Nanobody design against Streptomyces Sle1_026

The target is the Streptomyces protein Sle1_026, or possibly one domain of it: MANAPTRPPTYRSGRRPPKGHRRVPRPMRDRLLTAAQRLDEAGFPDSAADVRAVAAPGGWTMLRAKDTAEKSSGTNLPLTIDRDLRDALKEKADEFGVTLGSVVADGFRKVVAGEWLPPKLARSSTANKVVLNVRVDDDLRKQVDAIKDRLTREAGYRVTQSSIAIAWMAEDLGVDVATVDTEPAE

The starting nanobody is: QVQLVESGGGLVQTGDSLRLSCAASGRTFRDYDMGWFRQAPGKERELVAAIRRFSGRTYYADFAKGRFTISRDNAKNMLYLRMSSLKPEDTAVYYCAAQSGTRMIRSPEDVDYWGQGTQVTVSS

The site centres on the target's helical residues F96, K110, W168, E171 and D172, with loop residues W116 and G174. Numbering is sequential along each chain, with no antibody scheme. The binder's CDR2 supplies most of the starting interface, while CDR3 reaches target E95, F96 and G174. All structures and binding effects here are computed, and however plausible, none is measured. Each step changes the parent, the best binder so far.

Step 1 makes F54->Y and R106->Y. Binder F54 rests on target W116, W168 and E171, its backbone hydrogen-bonded to K110. Binder R106 forms a salt bridge with target E95 but lies near K92. Predicted binding is improved, and this becomes the parent. Y54 keeps the old contacts, and Y106 hydrogen-bonds to target K92. Relief of charge repulsion may help, though neither change is tested alone.

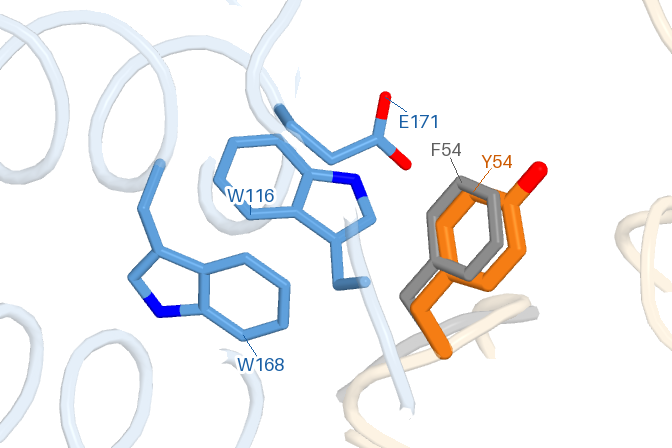
F54->Y beside target W116, W168 and E171, with the old binder laid onto the new pose (old side chain gray, new orange, target blue). In every panel, a dashed line is a polar contact in that particular model; the text counts only contacts that most of the models share.

Step 2 makes D31->N in CDR1 and S100->R in CDR3, where neither old residue steadily touches the target. Predicted binding is essentially unchanged, so the parent stays. The pose shifts, but neither new side chain finds a partner.

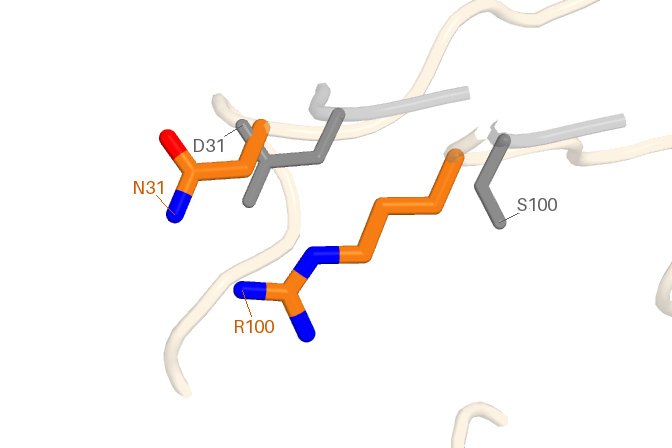
S100->R and D31->N, with no target residue close enough to draw.

Step 3 makes D33->S at a CDR1 position without lasting target contact. The change is predicted to stabilize the complex and is carried forward. S33 has no steady contact either, but the binder moves: its R53 meets target E171, its Y106 gains a hydrogen bond to E95, and its T102 loses one to D176. The benefit seems indirect, perhaps from removing negative charge facing an acidic site.

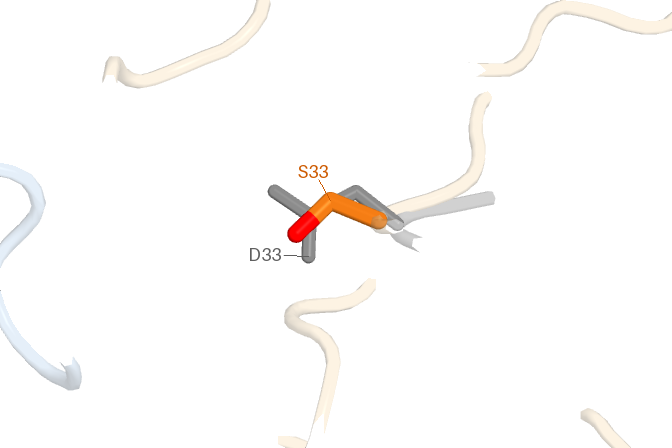
D33->S, with no target residue within drawing range.

Step 4 combines R30->G, Y54->K, R103->Y and Y106->H. In the parent, R30 in CDR1 bonds to the target's E115 backbone, Y54 covers the tryptophans, R103 grazes target G174, and Y106 bonds to target K92 and E95. The predicted effect is strongly negative. No reliable pose emerges, so lost aromatic packing is only one possible cause.

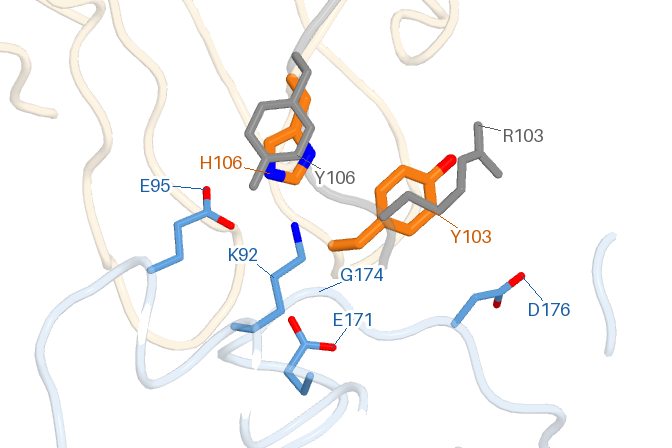
Y106->H and R103->Y laid onto the parent's pose, near target K92, E95 and G174.

Step 5 pairs D31->N with M104->S. Binder D31 has no steady partner, while M104 in CDR3 lies against target F96, L173 and G174. Predicted binding stays about level, and the parent is retained. S104 hydrogen-bonds to the target's G174 backbone, and binder T102 and R103 engage the adjoining loop, while Y106 loses its hydrogen bonds. These gains and losses may cancel.

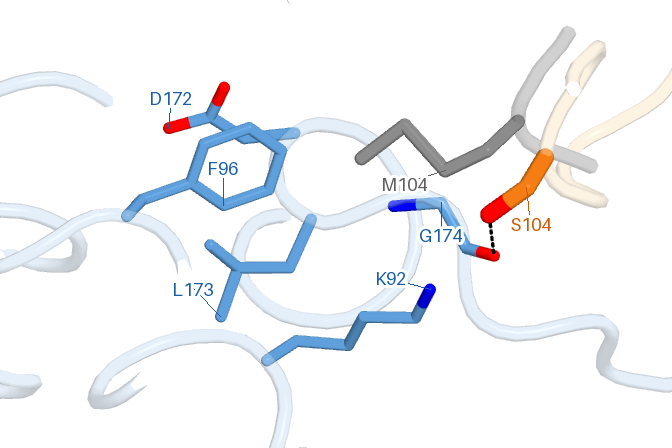
M104->S beside target F96, L173 and G174.

Step 6 makes S100->R and M104->S, replacing an unengaged serine and the methionine on target F96. Predicted binding is reduced. R100 reaches target P184 and S104 again bonds to target G174, but binder Y59 leaves F96 and Y106 loses its bond to target E95. The new contacts apparently do not repay uncovering the phenylalanine.

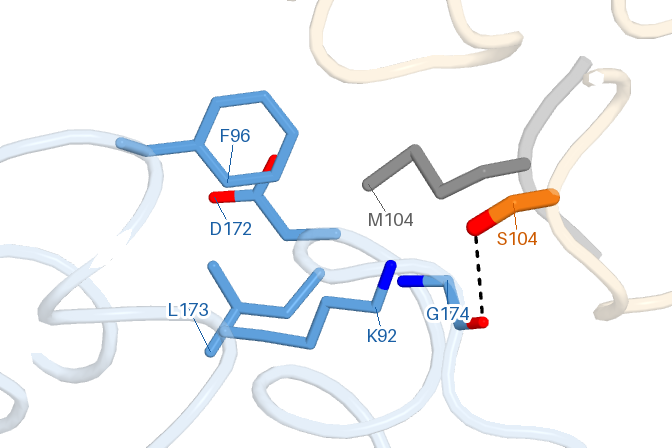
M104->S with target K92, F96 and G174.

Step 7 makes M104->G and Y106->R, at the positions touching the target's F96 patch and its K92 and E95 pair. Together they are predicted to destabilize the complex. G104 holds no steady contact, binder Y59 slips off F96, and R106 regains its salt bridge along with its closeness to K92. Lost packing and charge repulsion could both contribute.

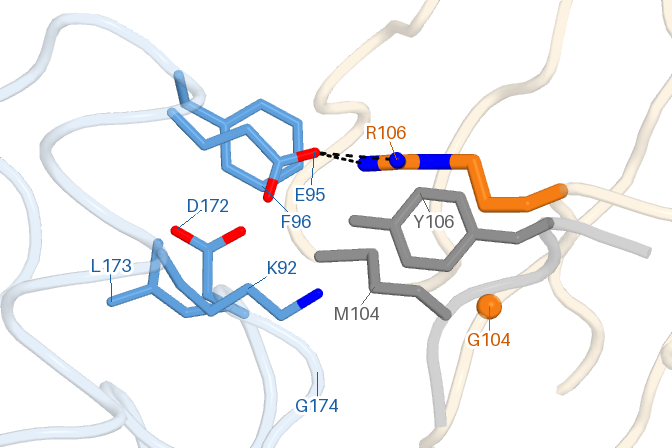
Y106->R and M104->G near target K92, E95 and F96.

Step 8 combines R30->L, R52->G, S55->M and Y59->W. Binder R30 bonds to target E115, and R52 holds target E171 by backbone hydrogen bond and salt bridge. Binder S55 sits against target W168 and bonds to D172, while Y59 touches target F96. Predicted binding is greatly reduced, and the pose is uncertain. Removing the salt bridge or crowding the serine's space might explain it.

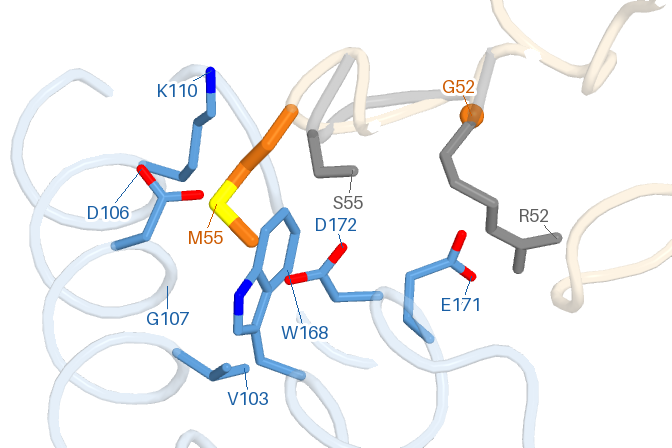
S55->M and R52->G laid onto the parent's pose, near target W168, E171 and D172.

Step 9 isolates M104->S, replacing the side chain that covers target F96, L173 and G174. The predicted effect is negative. Serine only brushes the latter two, and binder Y106 loses its bond to target E95, although R103 gains contact with target D176. Methionine's nonpolar reach appears useful, and in step 5 the accompanying N31 may have offset its loss.

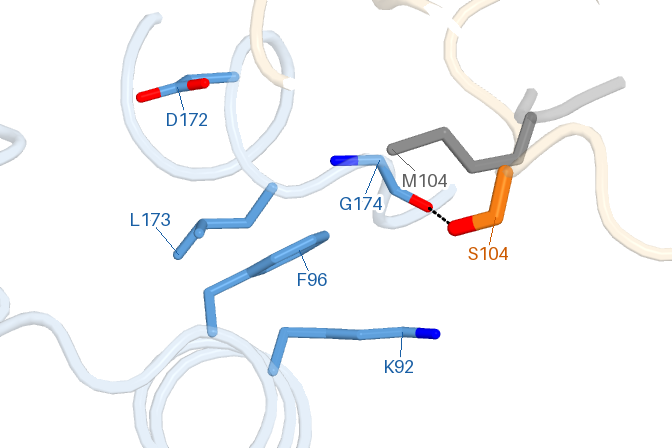
M104->S alone, beside target F96, L173 and G174.

Step 10 makes Y54->K and R57->H. Binder Y54 lies on the target's tryptophans, and R57 both leans on target F96 and pairs with D172. The pair is predicted to destabilize the complex severely. Without a dependable pose the reason is tentative, but lysine lacks an aromatic face, and histidine is shorter than arginine and mostly uncharged.

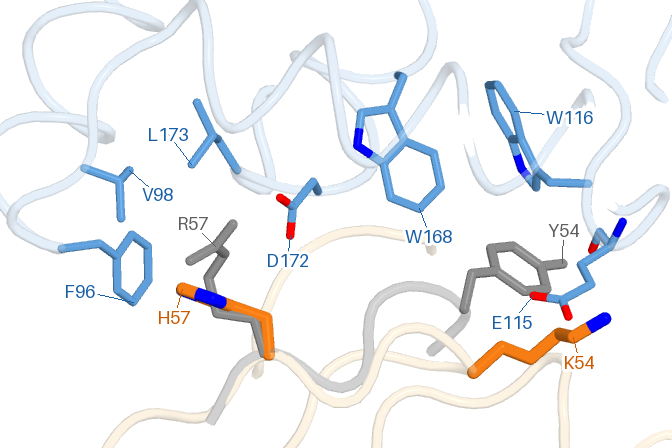
Y54->K and R57->H laid onto the parent's pose, near target F96, W116, W168 and D172.

Step 11 combines D31->N, S100->R, I105->L and Y106->I. Of the old residues, only Y106 has steady contacts, its hydrogen bonds to target K92 and E95. Predicted binding is improved, and all four changes enter the parent. In a shifted pose, N31 meets target P184 and R100 meets target E186, while L105 and I106 make no lasting contact. Binder R53 gains a salt bridge to target E183, and Y113 a hydrogen bond to E186. Engaging this acidic tail probably helps. Since N31 and R100 were neutral in step 2, any benefit from them seems to depend on S33 or the other CDR3 changes.

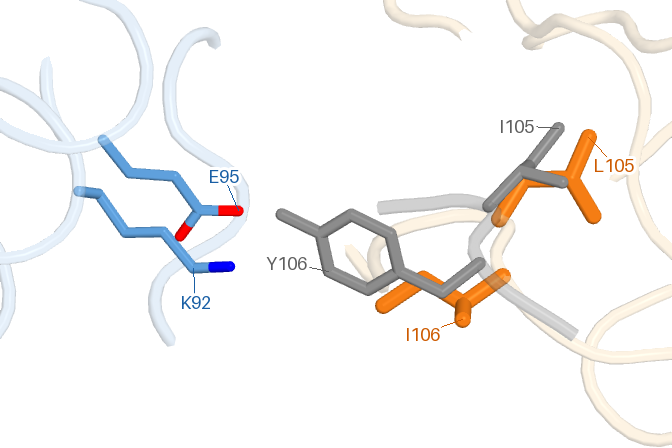
Y106->I and I105->L near target K92 and E95.

Step 12 makes I51->L and S55->V in CDR2. Binder I51 has no regular target contact, whereas S55 fits against target W168 and bonds to D172. Predicted binding is sharply reduced, with no trustworthy pose. Valine's branching and missing hydroxyl may be responsible, though L51 could also disturb the loop.

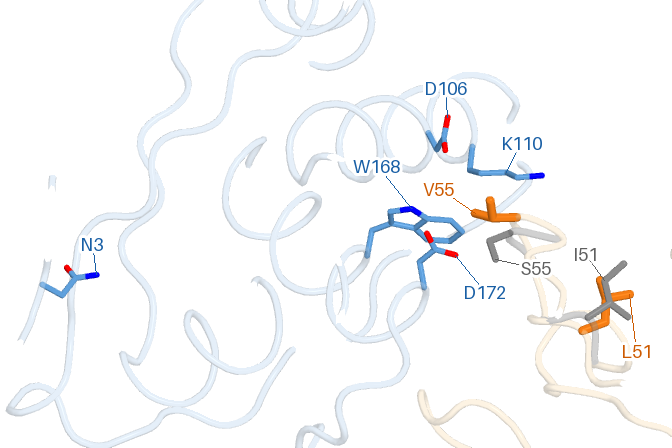
S55->V and I51->L near target K110, W168 and D172.

Step 13 combines Y32->F, R52->S, S55->A and Y59->R. Binder Y32 skims target E186, R52 now bonds to the target backbone at E171 and D172, S55 bonds to D172, and Y59 rests on target F96. The predicted effect is heavily negative. The binder cannot be placed with confidence, plausibly because CDR2 gives up hydrogen-bonding groups.

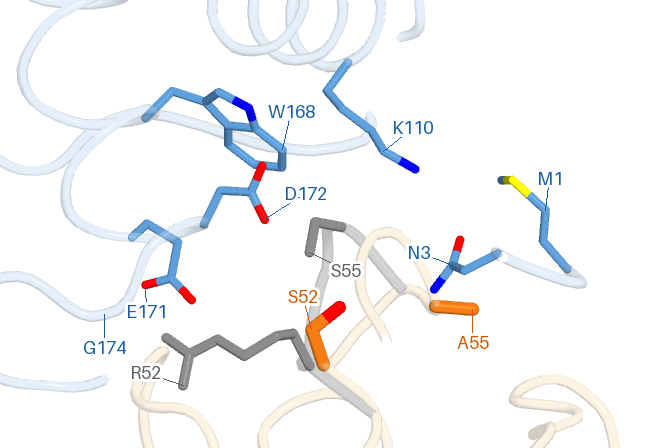
R52->S and S55->A laid onto the parent's pose, near target W168, E171 and D172.

Step 14 makes S55->T and R100->A. The serine touches target W168 and D172, and the arginine target E186. Predicted binding is much reduced. T55 preserves the serine's contacts, but A100 has no steady partner and the pose moves. Binder N31 and R53 release the tail, and R52 loses its bond to target D172. This suggests that R100 helps hold the tail, although threonine's extra methyl could also drive the shift.

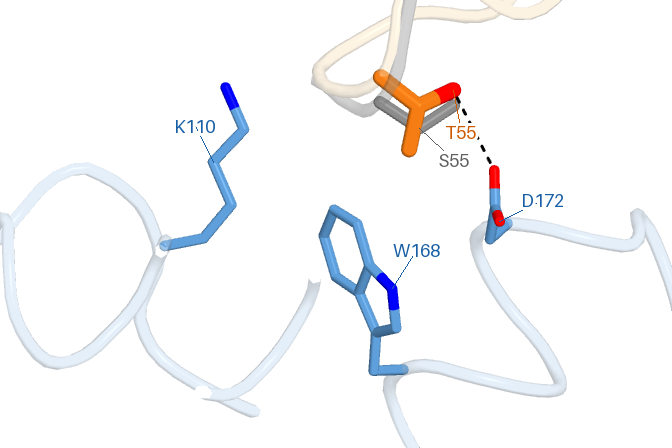
S55->T beside target K110, W168 and D172.

Step 15 makes Y54->V and Y59->F, whose rings lie on the target's tryptophans and F96 respectively. These changes are predicted to destabilize the complex greatly. Both new residues keep their packing partners, but V54 lacks the backbone bond to target K110. As the pose shifts, binder N31, R52 and T102 lose contacts with target P184, D172 and E171 respectively. Valine may seat CDR2 less well than a ring does, but a role for the Y59 hydroxyl is not excluded.

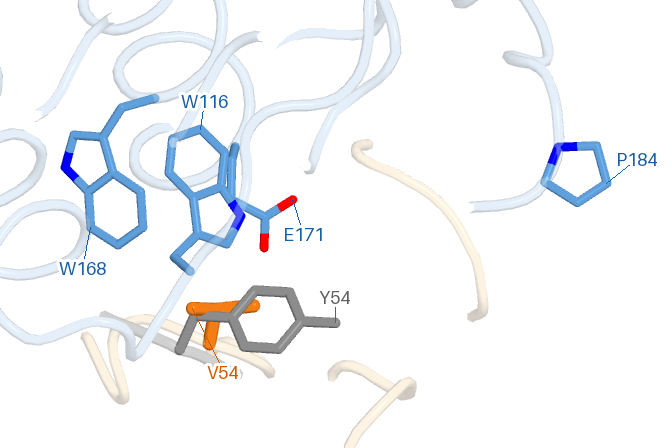
Y54->V beside target W116, W168, E171 and P184.

Step 16 combines R30->Y, Y32->F, I51->M and R57->T. Binder R30 and Y32 lightly touch target E115 and E186, I51 has no steady partner, and R57 spans target F96 and D172. Predicted binding is far lower, and no convincing pose forms. Losing the R57 salt bridge is a likely contributor, though it is not isolated.

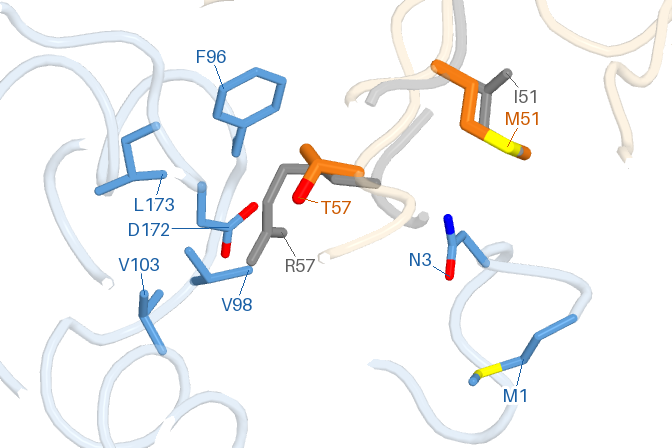
R57->T and I51->M laid onto the parent's pose, near target F96, V98 and D172.

The best design comes from step 11, with predicted binding greatly improved over the start and a confidently modelled interface. It carries D31->N, D33->S, F54->Y, S100->R, I105->L and R106->I: QVQLVESGGGLVQTGDSLRLSCAASGRTFRNYSMGWFRQAPGKERELVAAIRRYSGRTYYADFAKGRFTISRDNAKNMLYLRMSSLKPEDTAVYYCAAQRGTRMLISPEDVDYWGQGTQVTVSS

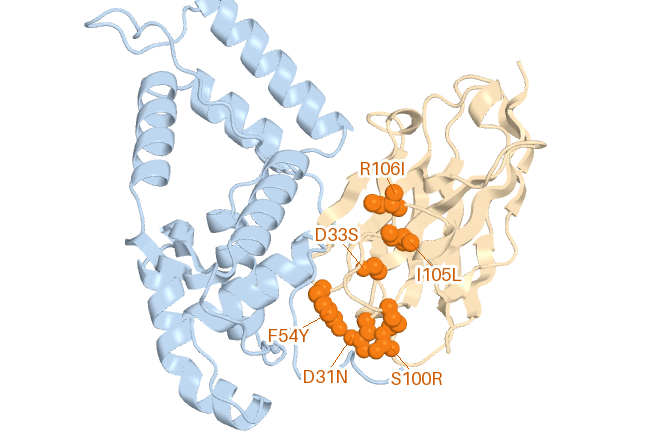
The final complex, with the target pale blue, the binder pale orange and side chains that differ from the start as orange spheres.

The predictions favor a binder anchored by CDR2. That means an aromatic ring at 54 against target W116 and W168, a small serine at 55 beside target D172, and arginines at 52, 53 and 57 facing target E171, D172 and E183. Binder Y59 and a long nonpolar residue such as M104 cover target F96. Serine is preferred to aspartate at binder 33, and N31, R100 and Y113 engage the acidic tail in a design that also carries L105 and I106. The predictions argue against shortening M104 and, less directly, against positive charge at 106 near target K92. Above all, they discourage replacing binder R52, S55, R57, Y59 or the ring at 54, although each of those replacements was tested only alongside other changes.